Recognition of Shikimate Kinase by a Helical Minibinder

A site that mixes charged side chains, exposed backbone and nonpolar patches poses a problem of balance. A binder gains by covering the nonpolar surface, but each polar group it buries gives up water and needs a partner in return. Here the site belongs to shikimate kinase from Lachnospiraceae, and the binder is a helical protein of 68 residues. All structures and outcomes are predictions of a structural model, plausible but untested by experiment.

Target sequence: MSKGCITLIGMPASGKSTVGVVLAKKTGRRFLDGDLIIQEQTGKLLKELIAEHGDDGFRALENEIHAGLQAEYAVIAPGGSVVYGEDAMAHLRALGTVIYLKLPYPAIRRRLGNLEARGVSIKKGQSLKQLYDERVKLYEKYADITIDETGLGTRKVVEAIVEALGEGGGRNGQDRLEARKHALSGSGSHGKLQGQRRKSEHHHRGMGRNRVL

Starting binder: SEDEELLRLLRAFLAAIDAGDKAEALRVFRQIQALMDLTVNEASLIILEIDSSPGVEDFLWEVQKASQ

A model of the two together, with the target as the first chain:
Amino acid sequence: MSKGCITLIGMPASGKSTVGVVLAKKTGRRFLDGDLIIQEQTGKLLKELIAEHGDDGFRALENEIHAGLQAEYAVIAPGGSVVYGEDAMAHLRALGTVIYLKLPYPAIRRRLGNLEARGVSIKKGQSLKQLYDERVKLYEKYADITIDETGLGTRKVVEAIVEALGEGGGRNGQDRLEARKHALSGSGSHGKLQGQRRKSEHHHRGMGRNRVL
Amino acid sequence: SEDEELLRLLRAFLAAIDAGDKAEALRVFRQIQALMDLTVNEASLIILEIDSSPGVEDFLWEVQKASQ
Repeated sequence: MSKGCITLIGMPASGKSTVGVVLAKKTGRRFLDGDLIIQEQTGKLLKELIAEHGDDGFRALENEIHAGLQAEYAVIAPGGSVVYGEDAMAHLRALGTVIYLKLPYPAIRRRLGNLEARGVSIKKGQSLKQLYDERVKLYEKYADITIDETGLGTRKVVEAIVEALGEGGGRNGQDRLEARKHALSGSGSHGKLQGQRRKSEHHHRGMGRNRVL
Repeated sequence: SEDEELLRLLRAFLAAIDAGDKAEALRVFRQIQALMDLTVNEASLIILEIDSSPGVEDFLWEVQKASQ
């Protein structure tokens, strides 16, 4: 049974946040950033959690937090390593539909190359191609739906998602109003997360410094 | 296209941050918001996915405070 959530997975530079924000607005859903959820629940920045727990400890924490996530009628964009967590991914699939935003490697490389010219570091010790090949297997394993982004701008990707989910029948303004009401009613945990984090701890935005985009 | 304009604005925003030009950074940030009808929080999330350096984080903190 669909719980009305949509989880977006994909490589850095696949546009998960941009697509996710636009999709949430178009469908009357909340937008949830997985890394912000971790910071809100722990009261710590991701870099602090990694320093305290190491990479493996952080992945275990990320897996646990996402495996217990309670969300309704939301677009969820988890952090890049969540796909290594089997419990997290099983739960996200139970919350709703997991969508892989797919781009071929050359497109990902081109997008990341554009960002690299501004001094954004590429991960050392593993080539982008190796990371891509490893992660594509995980995205394909967990995706319920794959959306090929090739040649599509953000609005067209969002339209493709809505069509694939069968939600393209927005011919009734009352239906959209009711969905918007439910998203606002269910945003209590989302709103508390964002409000608390943004008001009290601006440094929580330290997630993913030099993260592969 | 909208995506090309968003990328142009994101590059201009980051260049303004690198230059320490807060007025220009804010002007461009507002253009990003208007392009896609974004709240401060939404535009911040899109920007942070691309670049979360201290300069960007400090700027976004200031914008968030001003919006309260």

In the starting complex, the binder's third helix lays Glu42, Leu45, Ile46 and Glu49 across a target surface formed by Ser17, Thr18, Val21, Lys25, Phe31 and Leu36. The first helix reaches the target's Arg118 and residues 153 to 155, while the fourth meets its histidine- and arginine-rich C-terminal stretch. Each candidate is compared with the baseline, the best design up to that point.

The first candidate carries Trp61Arg in the fourth helix, where the tryptophan only grazes the target's Lys199. It ranks far lower, and no reliable arrangement of the complex is predicted. So faint a contact does not explain the drop, though the large ring may support the binder's own fold.

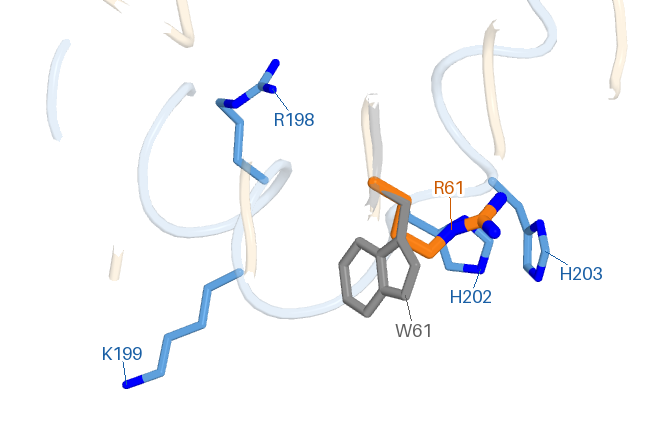
Trp61Arg is laid onto the baseline pose near Arg198, Lys199, His202 and His203, with the old side chain gray, the new one orange and these target residues blue. Only one of the repeated predictions is pictured each time, with dashes for its possible hydrogen bonds; the discussion ignores those that don't recur across predictions.

Trp61Gly removes the same side chain altogether, along with its light touch on the target's Lys199. This too ranks far lower. The binder's placement becomes uncertain, perhaps because the ring is missing and glycine also favors a helix poorly.

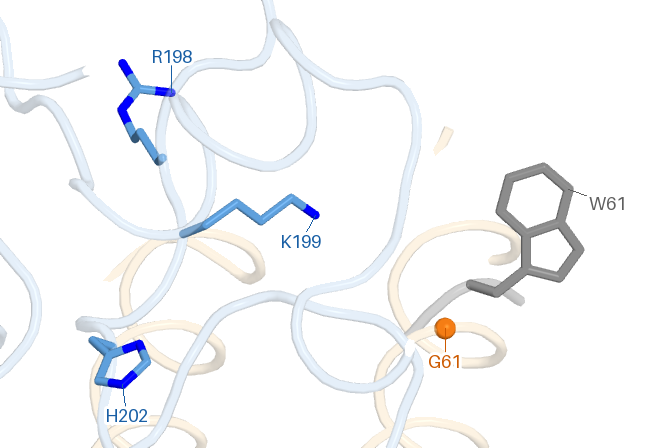
Trp61Gly is shown with the target's Arg198, Lys199 and His202.

In the same helix, Glu57Gln neutralizes a glutamate that lies against the target's Arg205 and hydrogen-bonds to the backbone of Gly206. The candidate ranks higher and becomes the baseline. The binder shifts, and the glutamine rests on the target's His204. An amide can both donate and accept hydrogen bonds, which may suit this stretch, although the contacts alone give no clear reason.

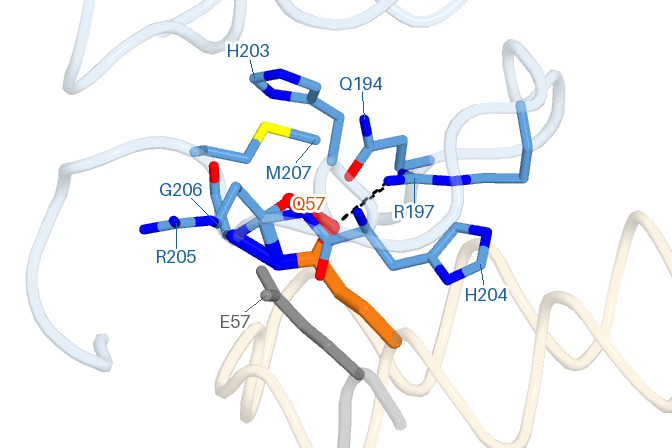
Glu57Gln appears beside target residues His203 to Met207.

Trp61Arg is now tried alongside Gln57, in a baseline whose tryptophan has no persistent contact with the target. The ranking is about level, and tryptophan stays. The binder adopts a different pose, in which arginine also finds no lasting partner. The cost of this substitution apparently depends on the surrounding sequence, including position 57 one helical turn away.

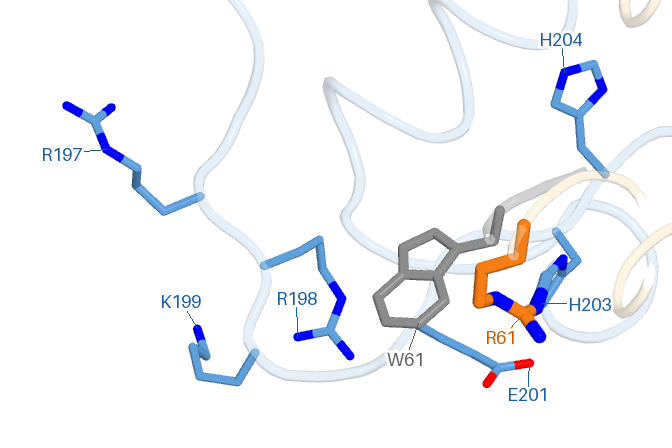
Trp61Arg is shown with target residues including Arg197, Lys199, Glu201 and His204.

Ile47Tyr enlarges a third-helix residue that makes no regular contact with the target. The result ranks far lower. No dependable pose emerges, possibly because the isoleucine packs within the binder, where a phenol ring would not fit.

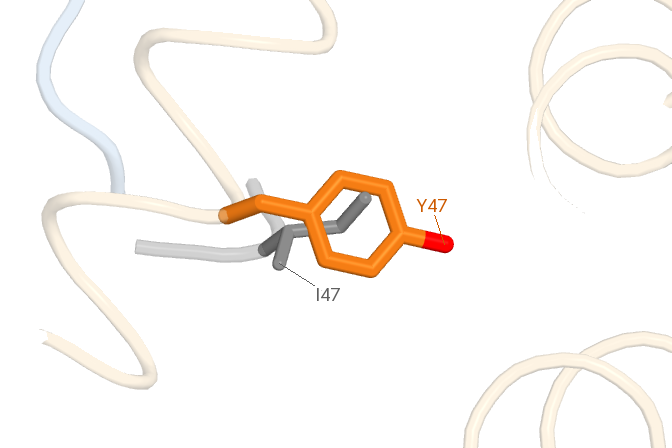
Ile47Tyr is laid onto the baseline pose, with no target residue near enough to draw.

One turn earlier, Ala43Tyr replaces a methyl group that likewise has no steady target partner. This candidate also ranks far below the baseline, and its placement is unresolved. Interface contacts offer no explanation, but crowding between the binder's helices is plausible.

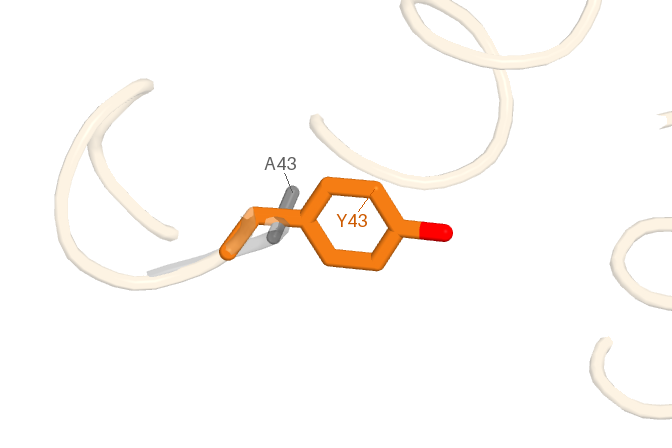
Ala43Tyr is laid onto the baseline pose, with no target residue in drawing range.

Glu49Asn shortens and neutralizes a third-helix side chain that touches and hydrogen-bonds to the target's Ser17. It ranks lower. In a shifted pose, asparagine still touches the serine but loses the hydrogen bond, suggesting that reach, charge or both matter here.

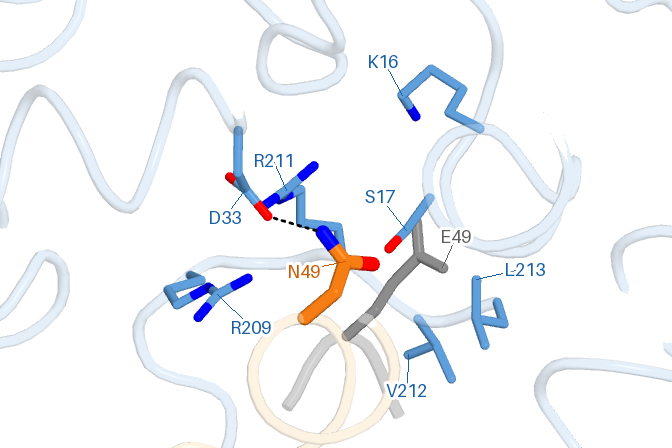
Glu49Asn is shown among target residues including Lys16, Ser17, Asp33 and Arg211.

Next door, Ile50His puts an imidazole in place of a hydrocarbon that nestles against the target's Leu115 and Leu213. The substitution ranks higher and is carried forward. Histidine keeps only the Leu115 contact, but the binder moves. Its Glu49 gives up the bond to the target's Ser17 side chain, meets Gly15 and gains hydrogen bonds to the backbone of Lys16 and Thr18. These residues belong to the kinase's phosphate-binding loop, whose backbone NH groups form a cradle for anions. The benefit may therefore be indirect, arising from a better-seated carboxylate.

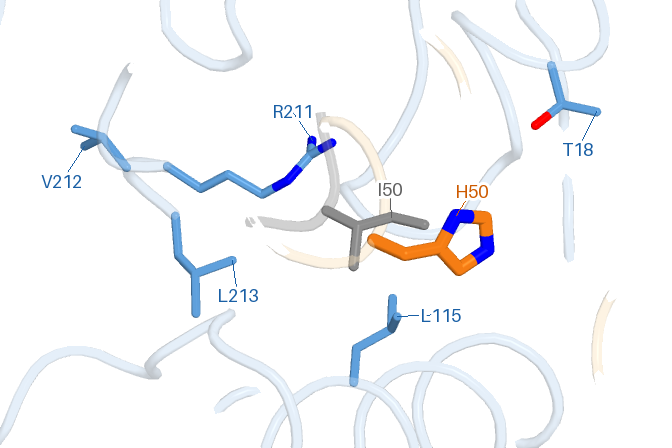
Ile50His appears with the target's Thr18, Leu115 and Arg211 to Leu213.

Asp37Trp alters the loop before the third helix, where the aspartate's backbone hydrogen-bonds to the target's Lys25. The candidate ranks far lower and has no well-defined position on the target. Tryptophan could in principle make the same backbone bond, so the small, polar aspartate probably helps to shape the loop.

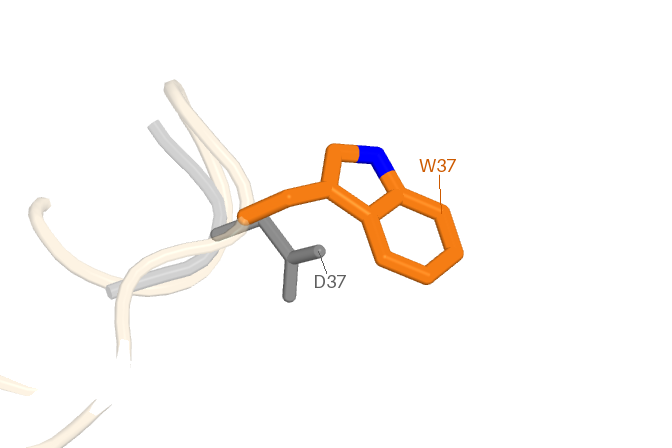
Asp37Trp is shown without target residues, none being close enough to draw.

Glu42Lys reverses the charge of a third-helix residue that lies across the target's Val21 and Lys25 and forms a salt bridge with the latter. It ranks far lower, with no trustworthy pose. The likely cause is that an attraction to Lys25 becomes a repulsion.

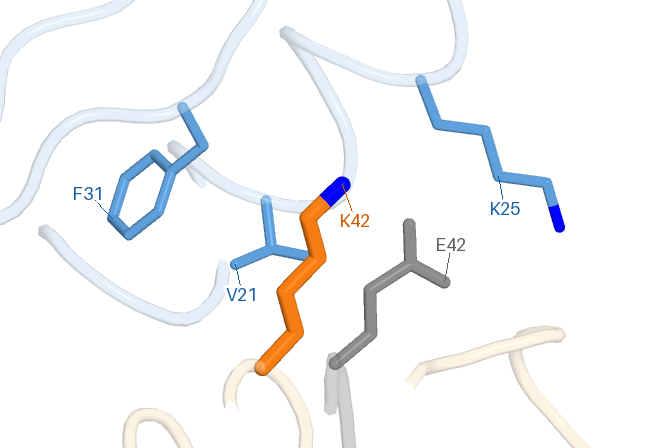
Glu42Lys is shown with the target's Val21, Lys25 and Phe31.

In the first helix, Leu14Trp enlarges a side chain that leans on the target's Arg118. This ranks lower. The indole still meets the arginine, but the binder shifts and its Gln57 loses a hydrogen bond that the baseline makes to the backbone of the target's Gly208. The added bulk may disturb the overall fit.

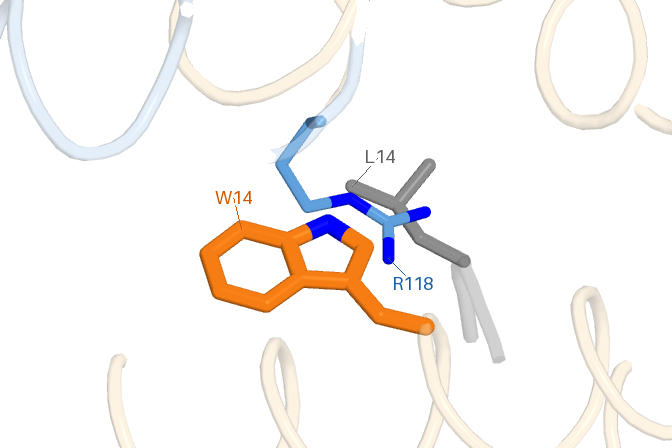
Leu14Trp appears beside the target's Arg118.

Glu42Gln keeps the shape of the side chain that contacts the target's Val21 and pairs with Lys25, but removes its charge. The candidate ranks lower. Glutamine retains Val21 and loses Lys25. As the pose adjusts, the binder's His50 leaves the target's Leu115, and Gln57 exchanges target Gly208 for His204. That neutralization costs less than charge reversal points to the salt bridge as a real contributor.

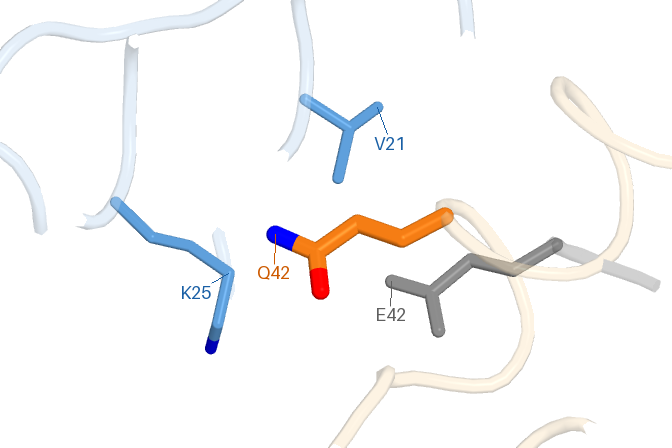
Glu42Gln is shown with the target's Val21 and Lys25.

Glu49Gln makes the same exchange at the phosphate-binding loop. The baseline's glutamate hydrogen-bonds to the target backbone at Lys16, Ser17 and Thr18 and to the Thr18 side chain, and also contacts Gly15 and Arg211. With the amide, the design ranks far lower. The binder moves, glutamine merely touches Ser17, and Gln57 parts from the target's Gly208. Since length is preserved, the loop seems to need the anion itself, consistent with the asparagine result on an earlier baseline.

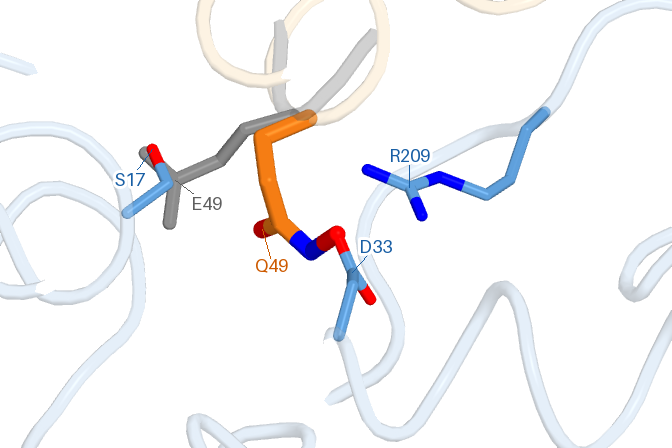
Glu49Gln is shown near the target's Ser17, Asp33 and Arg209, with the old binder laid onto the new pose.

Asp51Glu adds a methylene to a loop residue that rests against the target's Arg118 in a salt bridge. The ranking is essentially unchanged, so aspartate remains. In the shifted complex, glutamate only brushes the target's Ala117 and Arg118, which suggests that this ion pair contributes little.

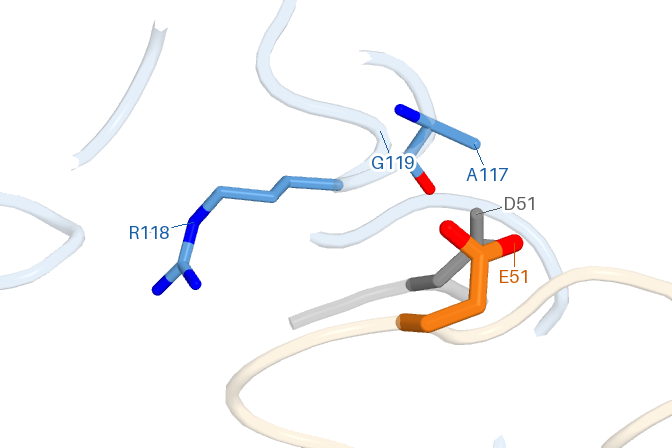
Asp51Glu appears with the target's Ala117, Arg118 and Gly119.

Leu45Asn places a polar side chain where the third helix covers the target's Phe31. It ranks lower. Asparagine still meets the ring, but the binder slides, and its Asp18, His50 and Gln57 lose interactions with the target's Arg118, Leu115 and Gly208, respectively. An amide is probably a poorer partner than leucine for this nonpolar patch, because it is costly to strip of water.

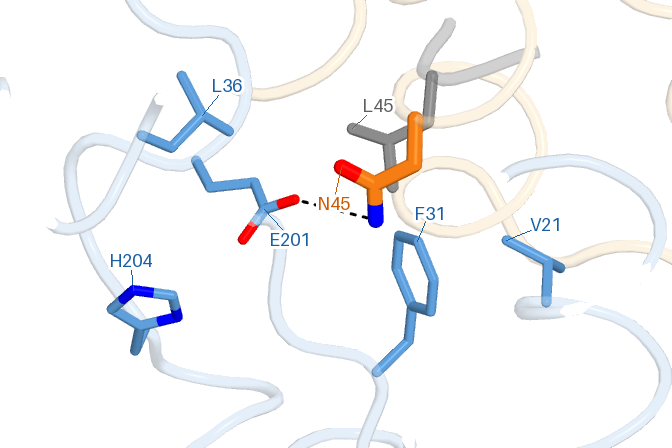
Leu45Asn is shown with target residues including Val21, Phe31 and Leu36.

Leu14Gln puts a flexible, polar side chain in place of the leucine beside the target's Arg118. The candidate ranks higher and becomes the baseline. Glutamine has no lasting target contact, but the binder resettles with Ser44 and Leu45 against the target's Met207. Since both leucine and tryptophan touch Arg118 and rank below glutamine, releasing that contact may permit a better fit elsewhere. The hydrogen bond from Gln57 to the target's Gly208 disappears here too, so its loss alone is unlikely to explain the earlier declines.

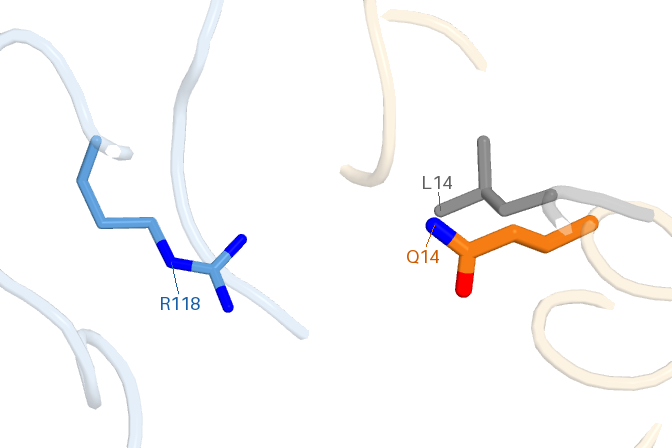
Leu14Gln appears with the target's Arg118.

The best design overall combines Glu57Gln, Ile50His and Leu14Gln. It ranks far higher than the start, and its interface is predicted with confidence.

Final binder: SEDEELLRLLRAFQAAIDAGDKAEALRVFRQIQALMDLTVNEASLIILEHDSSPGVQDFLWEVQKASQ

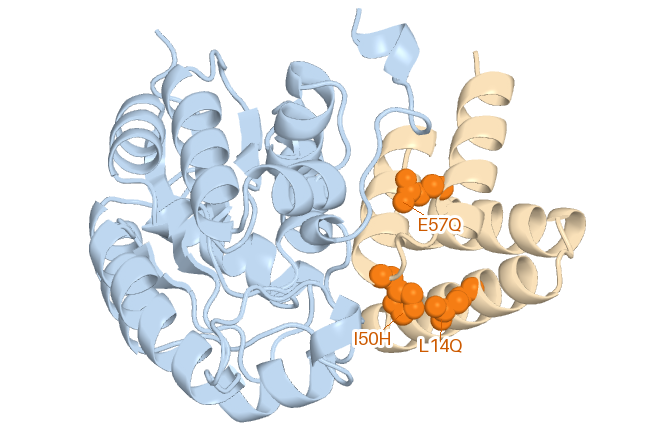
The whole final complex is shown with the target pale blue, the binder pale orange and the side chains that differ from the start as orange spheres.

The predictions favor a binder whose third helix presents carboxylates on either side of a nonpolar patch. Glu49 sits among the backbone NH groups of the target's Lys16 to Thr18, and Glu42 pairs with the target's Lys25. Between them, hydrophobic Leu45 covers the target's Phe31 and Met207, while Ile46 covers Thr18 and Val21. At the edges, the binder's Glu2 and Asp58 pair with the target's Arg155 and Arg205, Asp3 hydrogen-bonds to Thr154, and Ser44 and Leu48 touch Met207, although neither these positions nor Ile46 are tested by substitution.

Around this core, the predictions prefer glutamine at binder positions 14 and 57 and histidine at 50, apparently for their effect on how the binder sits. They also favor keeping Asp37, whose backbone meets the target's Lys25, and no replacement tried improves on Trp61, which finally rests on the target's Arg205. The changes to avoid are loss of negative charge at 42 or 49, a polar amide at 45, and large aromatic side chains at 14, 37, 43 or 47, even where the original residue has no steady contact with the target.